# Side-chain swaps in a minibinder against YxaF

The target is YxaF, an uncharacterized HTH-type transcriptional regulator from Bacillus subtilis.

Target sequence: MTSRGDSREKILHTASRLFQLQGYHATGLNQIVKESGAPKGSLYHFFPNGKEELAIEAVTYTGKIVEHLIQQSMDESSDPVEAIQLFIKKTASQFDNTESIKGIPVGLLASETALISEPLRTVCMKVFKSWEAVFARKLMENGFAEEEANQLGTLINSMIEGGIMLSLTNKDKTPLLLIAEQIPVLVRKKG

Starting binder: MSDYLEKILLAAIENPNDREALRKYAENNKYFLSEQETEEAFKEIVDDILEFLVSEAKKEGIEFTDEQKELLYEIMREIWEEAKNQ

In silico complex, binder last:
Amino acid sequence: MTSRGDSREKILHTASRLFQLQGYHATGLNQIVKESGAPKGSLYHFFPNGKEELAIEAVTYTGKIVEHLIQQSMDESSDPVEAIQLFIKKTASQFDNTESIKGIPVGLLASETALISEPLRTVCMKVFKSWEAVFARKLMENGFAEEEANQLGTLINSMIEGGIMLSLTNKDKTPLLLIAEQIPVLVRKKG
Amino acid sequence: MSDYLEKILLAAIENPNDREALRKYAENNKYFLSEQETEEAFKEIVDDILEFLVSEAKKEGIEFTDEQKELLYEIMREIWEEAKNQ
């Protein structure tokens, strides 16, 4: 039951993984095909407009996975502070051992390409906004005004992206745990 | 998954002597074909595309003849040469 769609998925999932670990420029199409186990001609068939086309879909794919993970954490507690802390701690857990480290979901590719590819800038922007909206929605469901919730969503996403980068370079989750500790201060309702 | 990609693939596989069907498929690979700057790089891309197409045809019970492979190669070369004259 090998279908043409199976090869497409192998290529897409491999590209997503490699872009997270190596970024856009360091990841070549030959490496993607080789590590995916798909025939090389299938890459030309499924992604006929090249690496940029593949990267747009890979970022979208990764973005939906992360969005779902954020949503899962938001659903696990009625308290938005606890829910946001849970997501940060789950993100931090990848640094518990070196084999768990997955890299930077979108941020590495985004920073490489934002000044040189409008299509890649746009898809990354949309992905980041979708993550921020999940946080913001949780906050609004818990009494925050829309504008404040959106600002906090952006701030939280910004801190997590920076925390991942620092945790990678430190090989240690402390930066992310420090961020989690500050969530109660940031997400403080004023009354 | 694109219905369009499936349709042009099957049209080419099922009509291996139909220049229009083959050209429509080959034009789907125009980006990769037009990128190649040397004869060697061009031939390598075409060989990979042909291998994919032959493999997919075999799954449908169709064997390409050497003449049919040469026709597709000629069409891809036309696309490549057209891109160079742009």

All structures and outcomes here are computed, and none has been confirmed by experiment.

## Around target Tyr44

Round 1 makes the swap I45F in the binder's third helix, and the variant's affinity is estimated to be far higher than that of the starting design. Both Ile45 and Phe45 rest against target Tyr44, so the larger side chain probably covers that ring better. Binder Lys59 also gains a hydrogen bond to target Ser3. This becomes the working design.

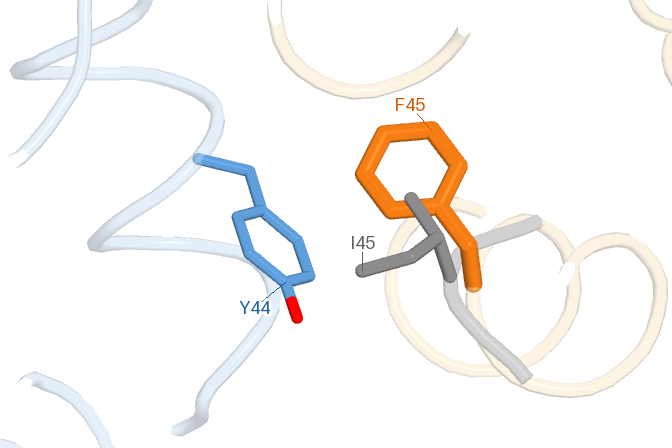
I45F beside target Tyr44, with the old side chain in gray, the new one in orange and the target in blue. Here and below, any dashes link polar atoms that lie close in one sampled model; only those that persist from model to model count as bonds in the text.

Round 2 combines Y25F and F32Y in the second helix with F45L in the third. Built into the working design, they slightly tighten predicted binding. Binder Phe25 stays against target His45 but gives up the hydrogen bond that tyrosine made there. Binder Tyr32 loses contact with target Leu29, while its added hydroxyl allows hydrogen bonds to the target's loop backbone at Phe47 and Gly50.

Binder Leu45 still meets target Tyr44, although binder Asp48 and Ile49 no longer do, and binder Leu5 and Asn28 gain hydrogen bonds to target His45. No single swap can take the credit, and all three carry forward.

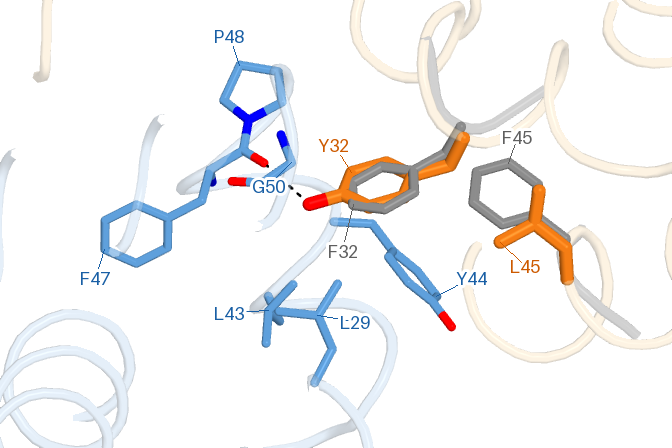
F32Y and F45L with target Leu29, Leu43, Tyr44, Phe47, Pro48 and Gly50.

## The third helix and target Gly41 to His45

Round 3 applies F52Y and K58A, both in the third helix, and binding is expected to stay about the same. Binder Tyr52 lies across target Gly41, Ser42 and His45 just as phenylalanine did, while neither residue at binder position 58 has a lasting target contact. Binder Ile49 regains target Tyr44, but the losses include binder Phe25's contact with target His45 and binder Lys59's bond to target Ser3. Neither swap is kept.

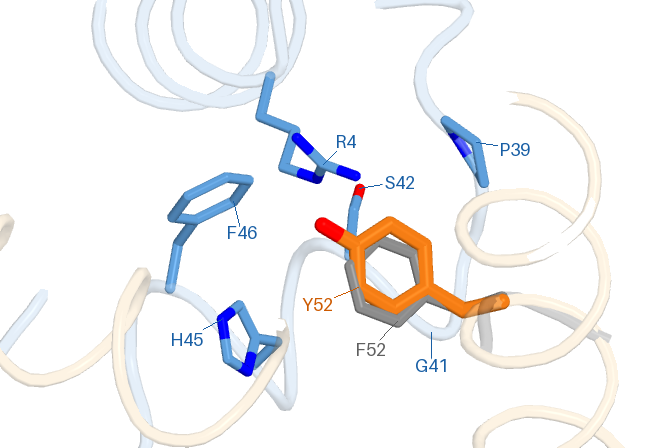
F52Y with target Arg4, Pro39, Gly41, Ser42, His45 and Phe46.

Round 4 tries K58A alone, and estimated affinity falls slightly below the working design's. Position 58 again stays clear of the target. Elsewhere, binder Phe52 picks up target Phe46 and the backbone of binder Glu56 bonds to target Arg4, so the contacts don't explain the dip. Lys58 stays.

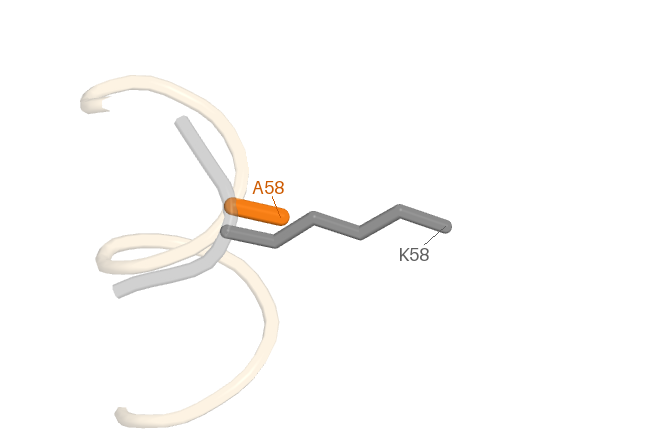
K58A, with no target residue near enough to draw.

Round 5 puts M1K at the binder's N-terminus and F52Q in the third helix, a pair that greatly loosens modelled binding. Binder Met1 had no consistent contact, whereas Phe52 covered target Gly41, Ser42 and His45. Trading that flat ring for a flexible, polar amide is the likelier cause, but the swaps come together and the new complex is too uncertain to read contacts from. Both are dropped.

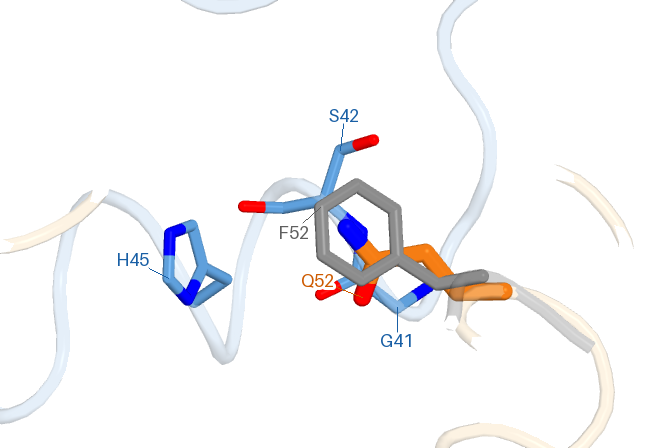
F52Q with target Gly41, Ser42 and His45.

## Target Arg4 and Pro39

Round 6 applies L10Q in the first helix together with F52Y, and the predicted hold on the target strengthens. Binder Leu10 only grazed target Arg4, while Gln10 hydrogen-bonds to it, an amide oxygen being a natural acceptor for arginine. Binder Tyr52 keeps phenylalanine's contacts and adds target Pro39, and binder Ile49 returns to target Tyr44. Both swaps enter the working design.

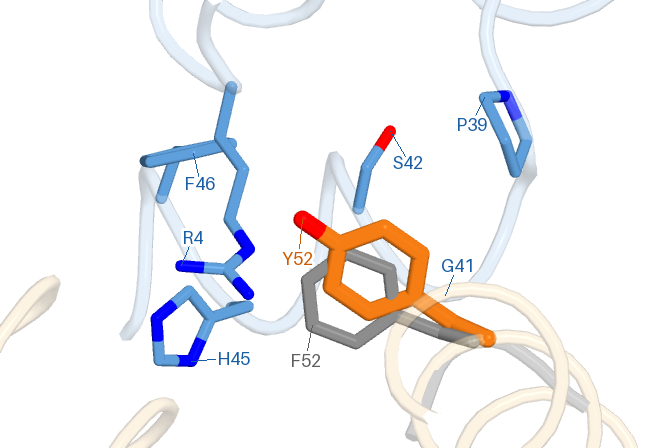
F52Y among target Arg4, Pro39, Gly41, Ser42, His45 and Phe46.

Round 7 reverses one of them with Y52F, and affinity is estimated to be close to the working design's. The ring exchanges target Pro39 for Phe46 but still covers target Gly41, Ser42 and His45. Binder Ile49 leaves target Tyr44, while binder Met1 and Lys59 pick up contacts. The hydroxyl therefore seems dispensable, which points to Gln10 as the main source of the previous gain. Tyr52 stays.

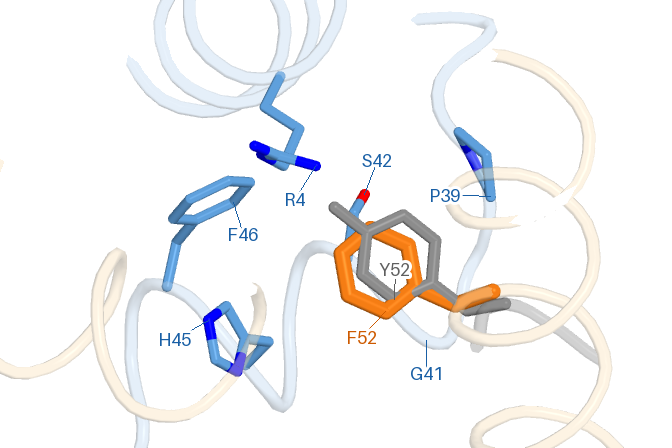
Y52F with target Arg4, Pro39, Gly41, Ser42, His45 and Phe46.

## Target Tyr44, His45 and the adjoining loop

Round 8 changes every helix, with L5Y, Y32F and I49R. Together they are predicted to loosen binding sharply. The binder can't be placed reliably, so only the old contacts offer clues. Binder Leu5 nestled against target His45, Phe46 and Pro48, where tyrosine may be too bulky. Binder Phe32 lacks the hydroxyl for bonding to the backbone of target Phe47, and Arg49 puts a charge where isoleucine touched target Tyr44. Any of these could matter, and none is kept.

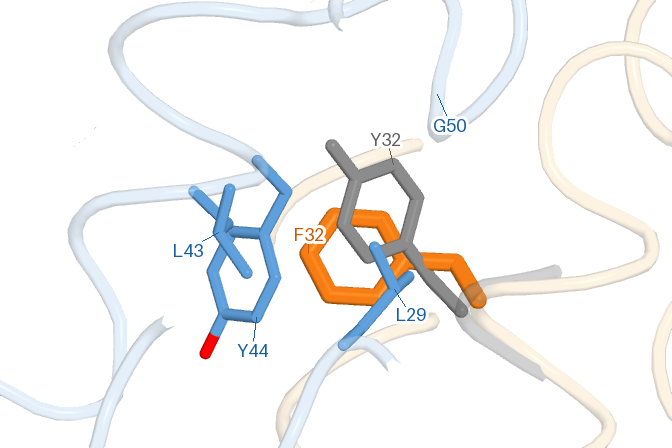
Y32F, with the old binder laid onto the new pose, near target Leu29, Leu43, Tyr44 and Gly50.

Round 9 applies E35K in the second helix with I49Y and Y52I in the third, and binding is expected to weaken greatly. Again no trustworthy arrangement emerges. Binder Glu35 had no stable partner on the target. Binder Tyr49 might crowd target Tyr44, and branched Ile52 may be unable to lie flat over target Gly41 and Ser42, but these effects can't be separated. The working design is unchanged.

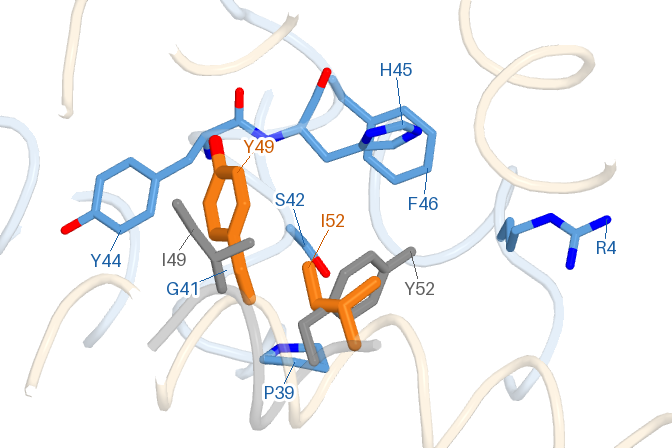
Y52I and I49Y with target Arg4, Pro39, Gly41, Ser42, Tyr44, His45 and Phe46.

Round 10 brings E6S, N29Y and L45I, one per helix, and estimated affinity is far lower than the working design's. Binder Ser6 loses the salt bridge that glutamate made with target Arg4. Its first-helix neighbours lose contacts too: Leu9 leaves target Arg4, Ile8 leaves target His45, and Leu5 loses its backbone bond to that histidine.

Binder Tyr29 now leans on target Tyr44 and His45, which asparagine hardly reached, and Ile45 still meets the same tyrosine. The pattern suggests a poorly anchored first helix, whether from the missing charge or from changed packing nearby. All three are discarded.

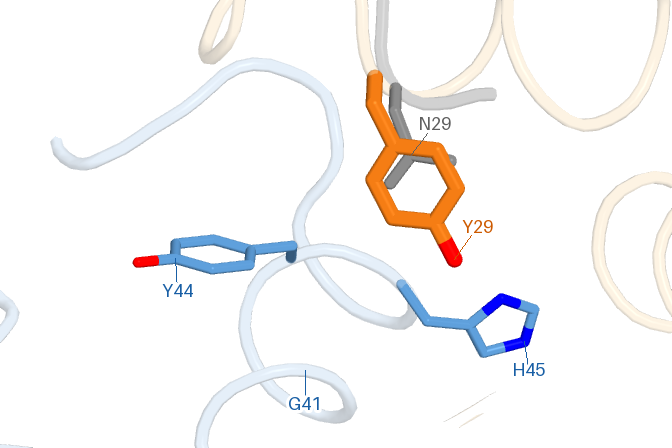
N29Y with target Gly41, Tyr44 and His45.

Round 11 introduces Y52H alone, which loosens computed binding by a large margin. Binder His52 still touches target Gly41 and Ser42 but misses target Pro39 and His45. That target histidine also loses its packing with binder Ile8 and Phe25 and a hydrogen bond from binder Asn28. A smaller, more polar ring apparently can't hold this cluster together, and Tyr52 stays.

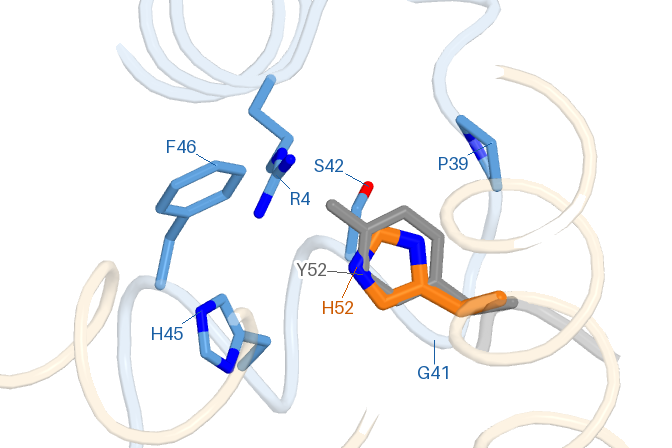
Y52H with target Arg4, Pro39, Gly41, Ser42, His45 and Phe46.

Round 12 applies N29H in the second helix, and binding is predicted to strengthen slightly. Where binder Asn29 only brushed target Tyr44 and His45, His29 settles against the tyrosine. Binder Glu6 also gains target Phe46, and binder Asp48 regains target Tyr44. A compact ring plausibly fills spare room here. His29 joins the working design.

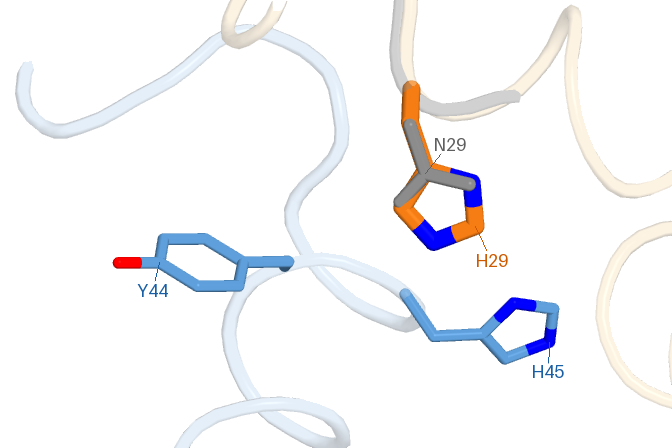
N29H beside target Tyr44 and His45.

## Target Asn49 and Ser42

Round 13 makes Y31H, also in the second helix, and estimated affinity remains near the working design's. Binder His31 keeps tyrosine's contact with target Asn49 but loses target Gly50, while binder Asp48 gains a salt bridge to target Lys40. This stretch of the target loop seems to tolerate a smaller ring. The swap isn't carried forward.

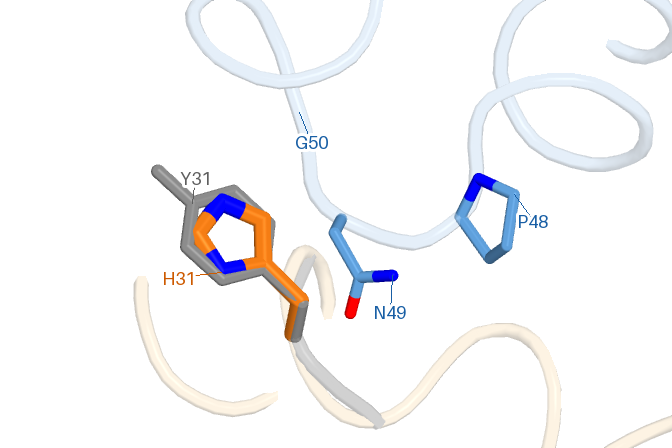
Y31H with target Pro48, Asn49 and Gly50.

Round 14 puts Y52Q into the third helix, and it greatly loosens predicted binding. Binder Gln52 keeps target Gly41 and Ser42 and even hydrogen-bonds to the serine's side chain and backbone. However, it loses target Pro39 and His45, binder Ile8 and Phe25 also let go of that histidine, and binder Glu6 leaves target Phe46. The new polar bonds, including a salt bridge from binder Asp48 to target Lys40, appear unable to replace the aromatic packing. The swap is dropped.

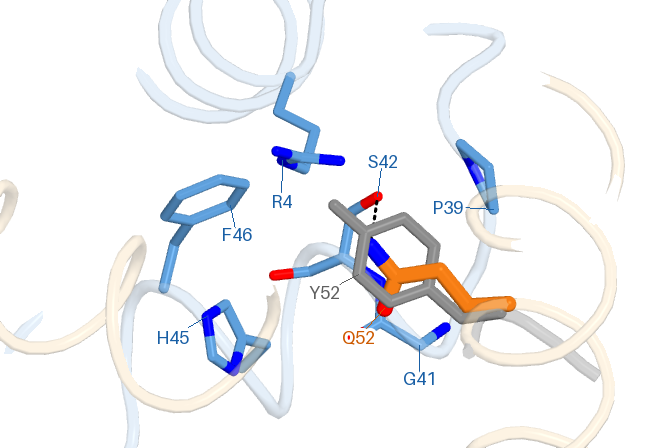
Y52Q with target Arg4, Pro39, Gly41, Ser42, His45 and Phe46.

## The whole interface

The best design is the one from round 12, predicted to bind far better than the start. Its net changes are L10Q, Y25F, N29H, F32Y, I45L and F52Y.

Final binder: MSDYLEKILQAAIENPNDREALRKFAENHKYYLSEQETEEAFKELVDDILEYLVSEAKKEGIEFTDEQKELLYEIMREIWEEAKNQ

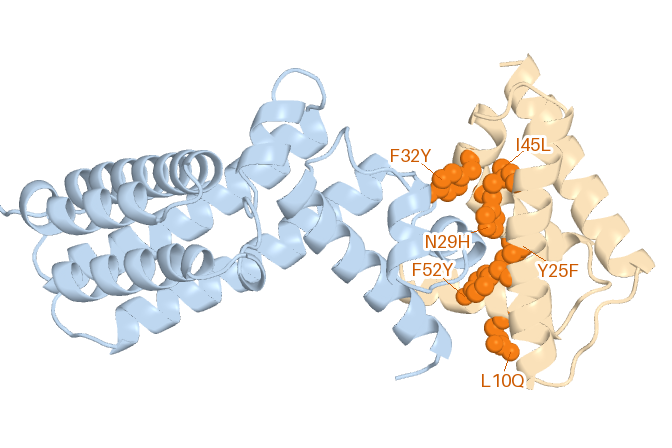
The final complex, with the target in pale blue, the binder in pale orange and the side chains that differ from the start as orange spheres.

The predictions favor a binder that surrounds target Tyr44 and His45 and gives target Arg4 polar partners. The clearest preference is for phenylalanine or tyrosine at binder position 52, spanning target Gly41, Ser42 and His45. Binder Leu5, Ile8, Leu9, Phe25 and Asn28 complete the pocket for that histidine.

Against target Tyr44, the favored designs carry phenylalanine or leucine at binder position 45 and isoleucine at 49, with a small benefit from histidine at 29. For target Arg4, they offer binder Gln10 alongside the acidic Glu6, Glu56 and Glu60. Binder Tyr32 bonds to the target's loop backbone, though its contribution is never isolated, and position 31 accepts tyrosine or histidine.

Above all, the predictions argue against histidine or glutamine at binder position 52, and mildly against alanine at 58. Isoleucine at 52, removing Glu6, enlarging Leu5 and putting arginine or tyrosine at 49 also look risky, although that evidence comes only from combined swaps.